# Changing an antibody against a bacterial lipoyl-binding domain

The target, from a bacterial lipoyl-binding domain-containing protein: MHELTVPKMGMDTTEVEILKWIVKVGDNVKKGDPVAEIEFEKATTEIESEVSGVIEEILFKEGDIVDVGSVICRIKND

The starting antibody Fv: VH: QVQLVQSGAEVRKPGASVKVSCKASGDDFSSNIISWVRQAPGQGLEWMGSIFIPYDITAYAQKFQGRVTITADESTSTAYMELSSLRSEDTAIYYCARRKQNKPRLDSWGKGTLVTVSS VL: DIQMTQSPSTLSASIGDRVTITCRASEGIKNRVAWYQQKPGKAPKLLIYKASNLQSGAPSRFSGSGSGTDFTLTISSLQPDDFATYYCQQDRYNPWTFGGGTKLEIK

This is the structural model for those sequences.
Amino acid sequence: MHELTVPKMGMDTTEVEILKWIVKVGDNVKKGDPVAEIEFEKATTEIESEVSGVIEEILFKEGDIVDVGSVICRIKND
Amino acid sequence: QVQLVQSGAEVRKPGASVKVSCKASGDDFSSNIISWVRQAPGQGLEWMGSIFIPYDITAYAQKFQGRVTITADESTSTAYMELSSLRSEDTAIYYCARRKQNKPRLDSWGKGTLVTVSS
Amino acid sequence: DIQMTQSPSTLSASIGDRVTITCRASEGIKNRVAWYQQKPGKAPKLLIYKASNLQSGAPSRFSGSGSGTDFTLTISSLQPDDFATYYCQQDRYNPWTFGGGTKLEIK
């Protein structure tokens, strides 16, 4: 089970907003596929899957503020 | 319920440093983000910085960058704020306040520590 | 830095009055506003978070509203315990910033 986290992209940013989930529980993803759109350093960017597999669990809702380093979804590896 | 107990009042001369402690009890220290907020006499509230204990990350307001150091000791459940190169305008009550991981609200506050910088 | 402009700076009111305090952000912060009550000699106490969510233990006469740049704190029927200073705070972007405060005084 792979735990996808909010990455450390900027030195001064400690939290992000989940703007949109691109995937749902049960979706298949490949490594590099976008899974969520976030606001990071006043810019919109995407968190990408680090593995190929199936989305097992989504831990935050759209509009949630999430600390850098937090697990946001779980992916069952292929 | 989390409780935050701060160290006692301090008096310092300009140019010195002060270190204020904030001991947390009543929940898991490692899930907390501890913020430091000060209030000069008759003035409003000013955020100085925070320590994200779960991730070992510290963030500082740019105004205090280079003068403030925020640390934590998990073995004693205590956060610290050290302010150096003190000036008379640093005279204030210094509060520690807590939010839980992924709960962006300061829902518990210490009683404050008065730091007086006498010129 | 995001400036939080709070008004009025002082408000005189009577017990039973409906009181409204406003806060304006210098740029959009969505719903990321908290409101605090502070009495003399005491630490601030959280009342409202994410613009409109009442903190556990806060009296139901307190409510918050707003989104974007304009936010309000409302006390539906002022009680003796409500005479205090109120601060808004944005927590969307570092550095977190507070409004200048509203001192609510008995008329």

The site is largely acidic. Its strands contribute Glu15, Glu17, Leu19, Glu39 and Ile65 to Asp67, and its loops contribute Lys8, Met11 to Thr14, Glu41, Lys42, Phe60 and Val68 to Ser70.

Antibody residues carry H: (heavy) or L: (light) and are numbered sequentially along each chain; target residues have no prefix. Each round alters the parent sequence, the best design so far. Every structure, and every gain, loss or tie, is a computational estimate rather than a measurement.

## Round 1: H:Tyr55 to Trp, H:Ile57 to Leu, L:Arg32 to Tyr

In CDR-H2, H:Tyr55 lies against Asp67, Val68 and Gly69 and hydrogen-bonds to Ser70, while H:Ile57 grazes Lys8 and Thr14. In CDR-L1, L:Arg32 pairs with Glu15 and leans on Ile65. Do these changes tighten or loosen binding?

Prediction: Loosen it, by the look of it, so the parent stays. No reliable pose emerges. Losing the charge opposite Glu15 may matter, as may the bulkier tryptophan.

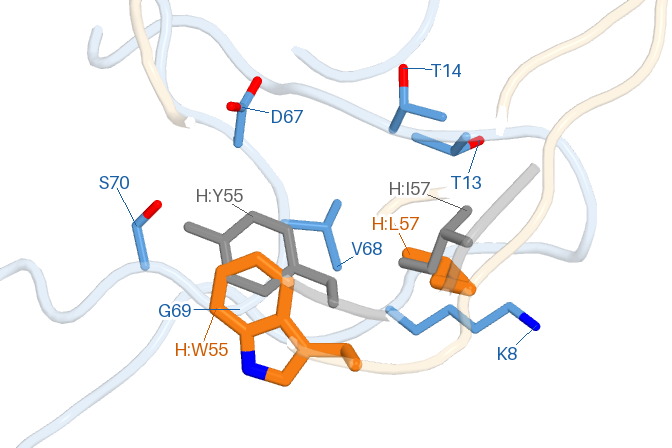
H:Tyr55 to Trp and H:Ile57 to Leu near Thr14 and Asp67 to Ser70, with old side chains gray, new ones orange and target residues blue. Here and below, any dashes link polar atoms that lie close in one sampled model; a bond that most other predictions lack is treated as absent in the text.

## Round 2: H:Phe52 to Tyr, H:Tyr55 to Leu, H:Asn102 to Val

H:Phe52 in CDR-H2 rests on Thr14, and H:Tyr55 covers Asp67 to Ser70. H:Asn102 in CDR-H3 nestles against Phe60, Val66 and Asp67, hydrogen-bonding to Ser70 and the Asp67 backbone. How would you describe the impact on binding?

Prediction: Strongly negative, most likely, and the parent is kept. The complex cannot be modelled with confidence. Valine lacks asparagine's hydrogen-bonding amide, a plausible cause among three simultaneous changes.

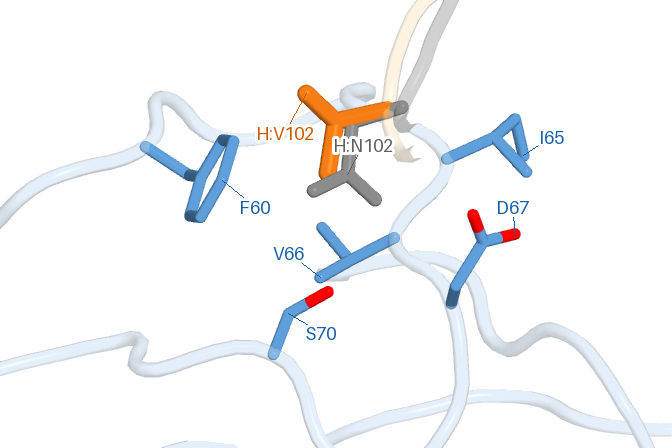
H:Asn102 to Val beside Phe60, Val66, Asp67 and Ser70.

## Round 3: H:Pro104 to Ala, L:Asp91 to Asn

H:Pro104 in CDR-H3 has no lasting target contact, and L:Asp91 in CDR-L3 only brushes Glu15. Is complex formation favoured or disfavoured?

Prediction: Neither, and the parent remains. The alanine stays clear of the target and the asparagine still brushes Glu15. Removing a negative charge near a glutamate might seem useful, but the contact is probably too marginal.

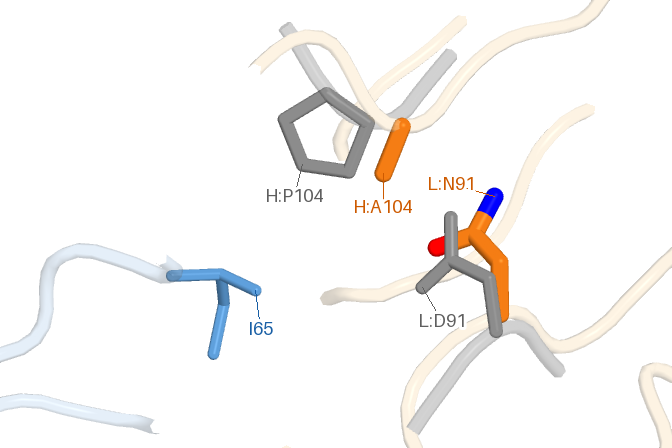
L:Asp91 to Asn and H:Pro104 to Ala, with Ile65 drawn.

## Round 4: H:Ile33 to His, H:Asn102 to Ile

H:Ile33 in CDR-H1 skims Asp67, and H:Asn102 hydrogen-bonds to Asp67 and Ser70. How does this variant compare with the parent sequence?

Prediction: It probably underperforms, and is dropped. H:His33 reaches Thr14, and H:Ile102 meets Phe60 and Asp64 but forms no hydrogen bonds. H:Tyr55 also lets go of Asp67 and Ser70. Fresh packing, including H:Phe52 against Val68 and H:Ile57 against Asp12, apparently cannot replace those polar links.

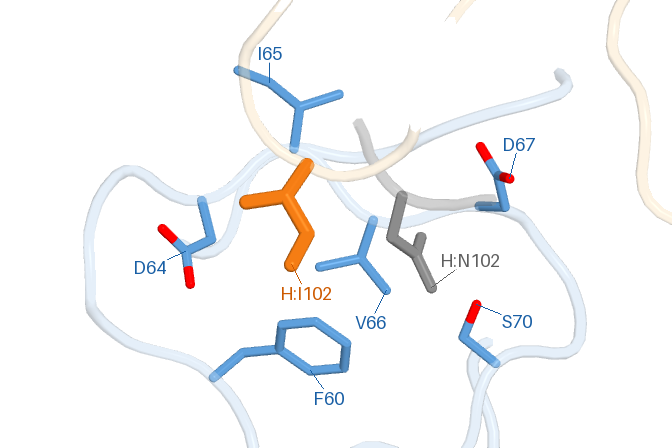
H:Asn102 to Ile among Phe60, Asp64, Asp67 and Ser70.

## Round 5: H:Phe52 to Leu, H:Tyr55 to Gln, H:Thr58 to Ile

All three sit in CDR-H2: H:Phe52 touches Thr14, H:Tyr55 spans Asp67 to Ser70, and H:Thr58 makes no regular contact. Is the variant an improvement for binding?

Prediction: Yes, and it becomes the parent sequence. H:Leu52 contacts Asp67 and Val68 as well as Thr14, H:Gln55 keeps only Gly69, and H:Ile58 grazes Asp12. H:Ala59 and the H:Tyr60 backbone now engage Asp12, and H:Pro104 meets Ile65. Shedding two aromatic rings may let the loop settle closer, though no single change can claim the gain.

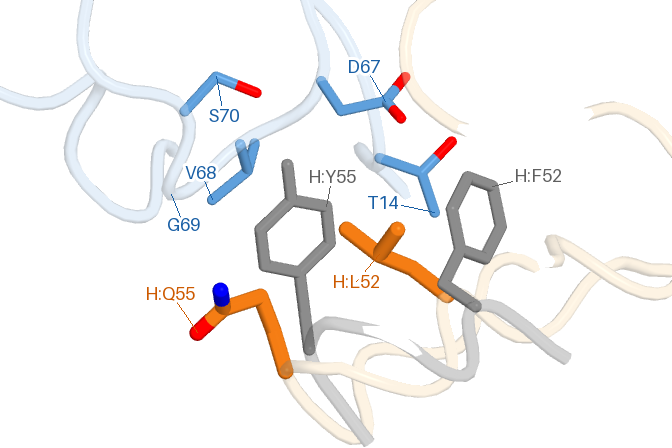
H:Tyr55 to Gln and H:Phe52 to Leu beside Thr14 and Asp67 to Ser70.

## Round 6: H:Ala59 to Phe, H:Arg99 to Leu

H:Ala59 in CDR-H2 sits against Asp12, and H:Arg99 in CDR-H3 forms salt bridges with Glu15 and Asp67. Is binding tightened or loosened?

Prediction: Greatly loosened, it seems, so the parent stands. No dependable pose is found. Leucine cannot balance the acidic pair, and phenylalanine may crowd the Asp12 loop.

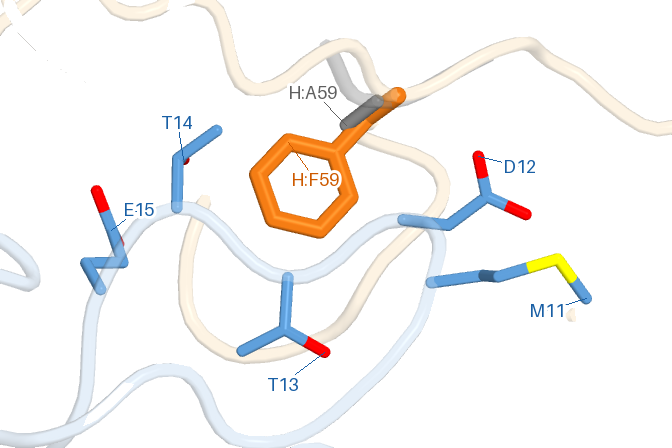
H:Ala59 to Phe near Met11 to Glu15, with the variant superimposed on the parent's pose.

## Round 7: H:Gln101 to Lys

H:Gln101 in CDR-H3 lightly touches Asp67. What impact does a lysine have on binding?

Prediction: Negligible, most likely, and it is not adopted here. H:Lys101 touches Asp67 just as lightly and forms no salt bridge. Mere proximity to an opposite charge appears insufficient.

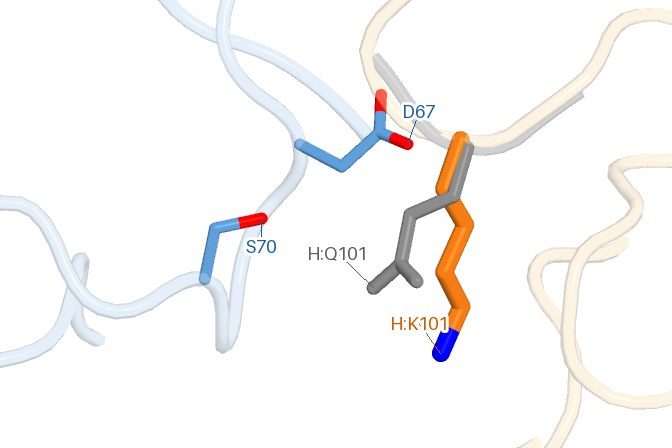
H:Gln101 to Lys near Asp67 and Ser70.

## Round 8: H:Leu52 to Phe, H:Arg99 to Thr

H:Leu52 fits against Thr14, Asp67 and Val68, while H:Arg99 pairs with Glu15 and Asp67. Do the changes favour or disfavour complex formation?

Prediction: They strongly disfavour it, and are discarded. The variant has no trustworthy pose. Since the starting design docks with phenylalanine at this position, suspicion falls mainly on the short, uncharged threonine.

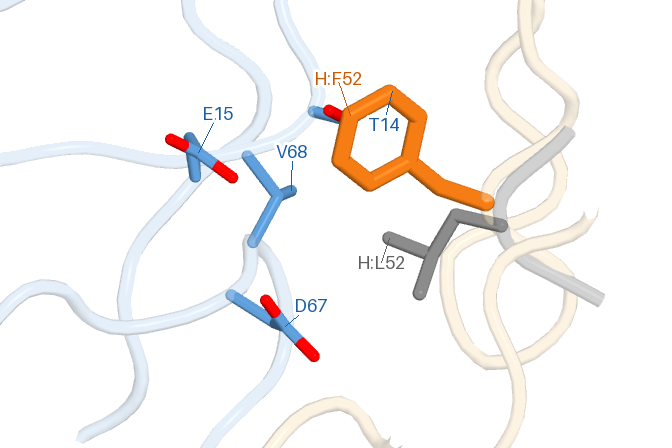
H:Leu52 to Phe near Thr14, Asp67 and Val68, with the variant overlaid on the parent's pose.

## Round 9: H:Arg99 to Leu, L:Glu27 to Gln, L:Arg32 to Ser

H:Arg99 pairs with Glu15 and Asp67. In CDR-L1, L:Glu27 pairs with Lys42, and L:Arg32 engages Glu15 and Ile65. How does the variant measure up against the parent sequence?

Prediction: It probably falls far short, leaving the parent in place. The antibody docks differently, with none of the new residues in sustained contact. This suggests that the charge pairs together help set its orientation.

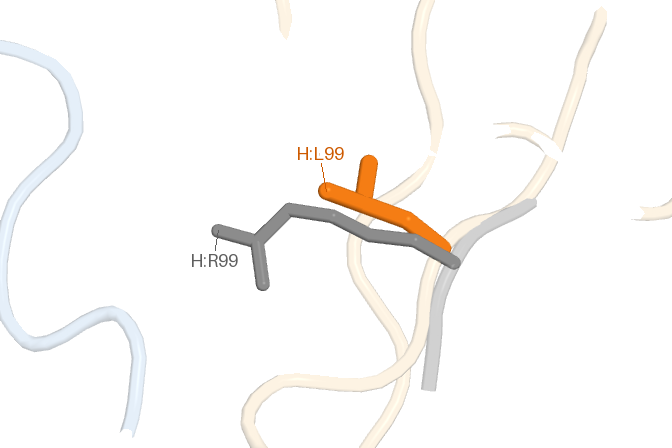
H:Arg99 to Leu, with the parent overlaid on the variant's pose and no target residue near enough to draw.

## Round 10: H:Pro54 to Ile

H:Pro54 in CDR-H2 makes no persistent target contact. Does isoleucine improve on the parent sequence for binding?

Prediction: Yes, and it is carried forward. H:Ile54 does not engage the target either. H:Ile57 gains Asp12, while H:Ala59 and H:Tyr60 release it and H:Gln55 leaves Gly69. These contacts do not explain the gain; removing proline's backbone constraint may let the loop adjust.

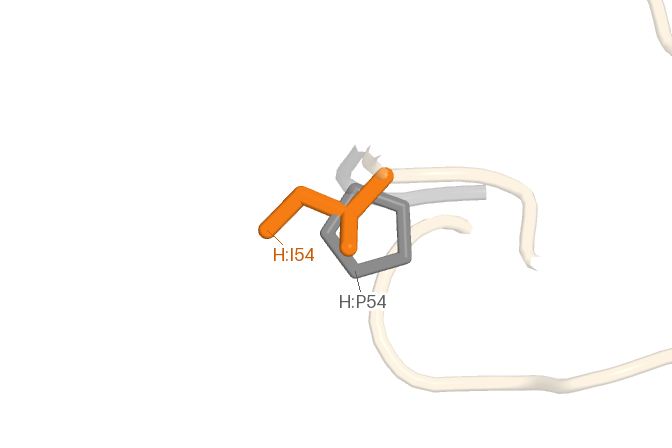
H:Pro54 to Ile, with no target residue near enough to draw.

## Round 11: H:Leu52 to Lys, H:Asn102 to His, L:Glu27 to Asp

H:Leu52 contacts Thr14, Asp67 and Val68, H:Asn102 hydrogen-bonds to Asp67 and Ser70, and L:Glu27 pairs with Lys42. Does binding tighten or loosen?

Prediction: It appears to loosen sharply, so the parent is retained. The pose becomes uncertain. Lysine brings charge to a packing position, histidine alters the hydrogen-bond geometry, and aspartate has less reach; any could be responsible.

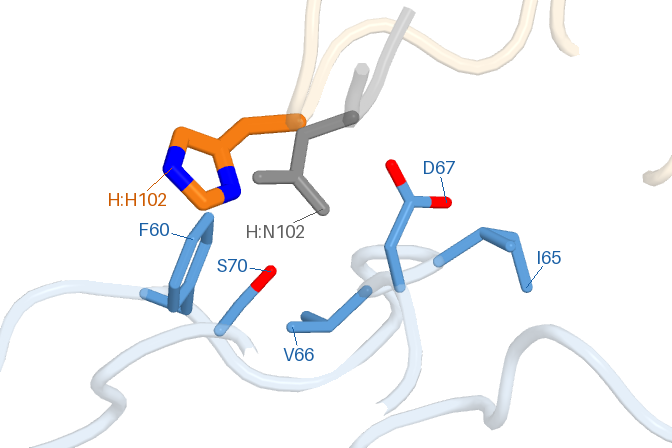
H:Asn102 to His beside Phe60, Val66, Asp67 and Ser70.

## Round 12: H:Ile57 to Val, L:Glu27 to Lys

H:Ile57 now lies against Lys8, Asp12, Thr13, Thr14 and Val68, and L:Glu27 pairs with Lys42. How would you describe the effect on binding?

Prediction: Very negative, most likely, and neither change is kept. No convincing pose results. The new lysine would be expected to repel Lys42, and the smaller valine may fill its space less well.

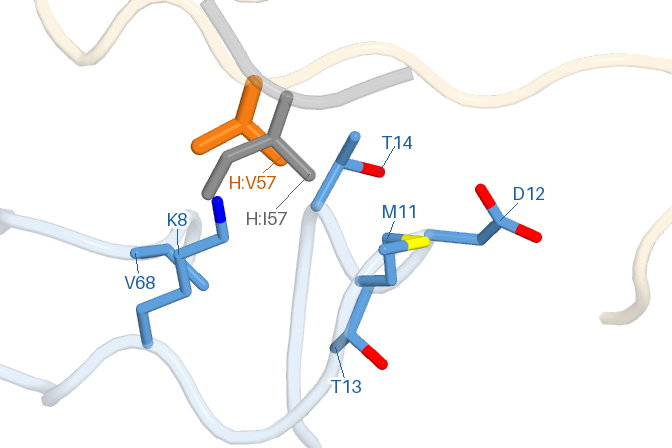
H:Ile57 to Val among Lys8, Met11 to Thr14 and Val68.

## Round 13: H:Ile33 to Ser, H:Gln101 to Lys

Both H:Ile33 and H:Gln101 make only glancing contact with Asp67. Is complex formation favoured or disfavoured?

Prediction: Favoured, making this the parent sequence. H:Ser33 has no lasting contact, H:Lys101 brushes Asp67 and Ser70, and H:Arg99 loses its salt bridge to Asp67. The contacts offer no clear explanation. Lysine alone was neutral in an earlier parent, which hints at the serine or the combination.

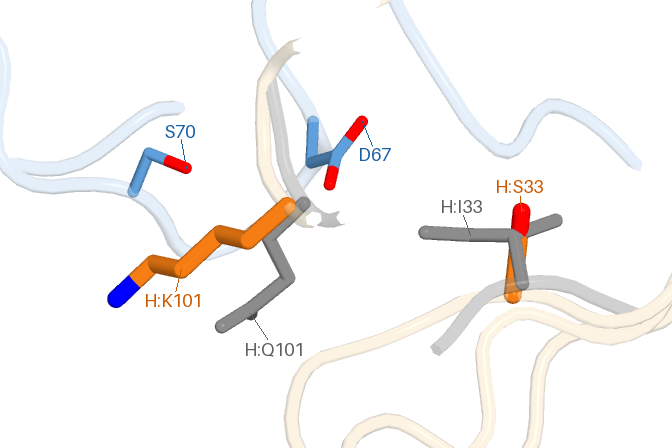
H:Gln101 to Lys and H:Ile33 to Ser, with Asp67 and Ser70 drawn.

## Round 14: L:Lys30 to Ala, L:Tyr93 to Thr

L:Lys30 in CDR-L1 forms a salt bridge with Glu17, and L:Tyr93 in CDR-L3 rests on Glu41 and Lys42. How does this variant fare against the parent sequence?

Prediction: It probably underperforms, and is set aside. L:Ala30 loses Glu17, and L:Thr93 keeps only Lys42. The L:Asn94 backbone releases Glu41, and H:Leu52 leaves Val68. A new hydrogen bond from L:Lys50 to the Gly63 backbone seemingly cannot offset the lost charge and coverage.

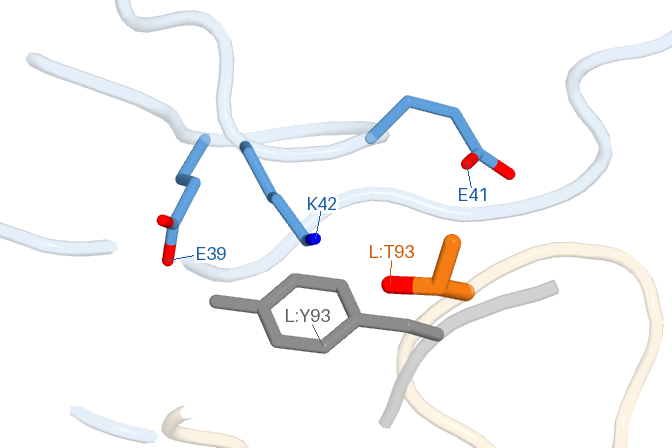
L:Tyr93 to Thr beside Glu39, Glu41 and Lys42.

## Round 15: H:Leu52 to Met

H:Leu52 sits against Thr14, Asp67 and Val68. Is methionine an improvement for binding?

Prediction: No, it is a step backward, and leucine stays. H:Met52 keeps Thr14 and Asp67 but misses Val68, and L:Asn94 loses its hydrogen bond to Glu41. H:Gln55 gains hydrogen bonds to Lys8 and Val68, and H:Arg99 regains Asp67, without rescuing the result. Leucine's compact, branched shape probably fits better.

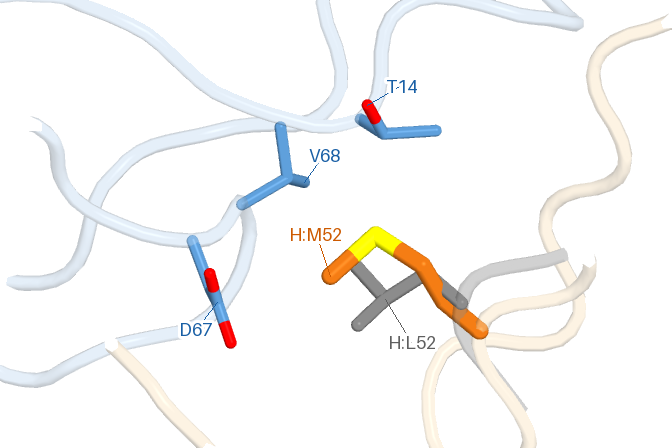
H:Leu52 to Met beside Thr14, Asp67 and Val68.

## The resulting design

The best design comes from round 13: VH: QVQLVQSGAEVRKPGASVKVSCKASGDDFSSNSISWVRQAPGQGLEWMGSILIIQDIIAYAQKFQGRVTITADESTSTAYMELSSLRSEDTAIYYCARRKKNKPRLDSWGKGTLVTVSS VL: DIQMTQSPSTLSASIGDRVTITCRASEGIKNRVAWYQQKPGKAPKLLIYKASNLQSGAPSRFSGSGSGTDFTLTISSLQPDDFATYYCQQDRYNPWTFGGGTKLEIK

It carries H:Ser33, H:Leu52, H:Ile54, H:Gln55, H:Ile58 and H:Lys101, with the light chain unchanged. It is predicted to bind far better than the start, with a confidently modelled interface.

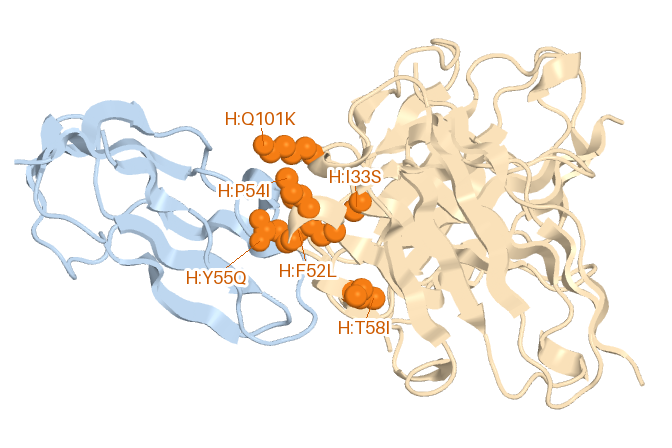
The final complex, with the target pale blue, the antibody pale orange and the changed side chains as orange spheres.

## What this target wants

The predictions favour matched charges: H:Arg99 and L:Arg32 opposite Glu15, L:Lys30 opposite Glu17, L:Arg92 opposite Glu39, and L:Glu27 opposite Lys42. They also favour a small amide at H:Asn102, hydrogen-bonding to Asp67 and Ser70 beside Phe60 and Val66.

For packing, they favour branched hydrophobic side chains at H:Leu52 and H:Ile57, between Thr14 and Val68, and the broad ring of L:Tyr93 over Glu41 and Lys42. H:Pro104 against Ile65 and the L:Asn94 backbone bond to Glu41 complete the modelled interface. Isoleucine is preferred to proline at H:54, even without direct contact.

The predictions argue against methionine at H:52, against replacing H:Asn102, and against neutralising or reversing the paired charges. The last two cautions rest on combined changes, so each residue's individual share remains uncertain.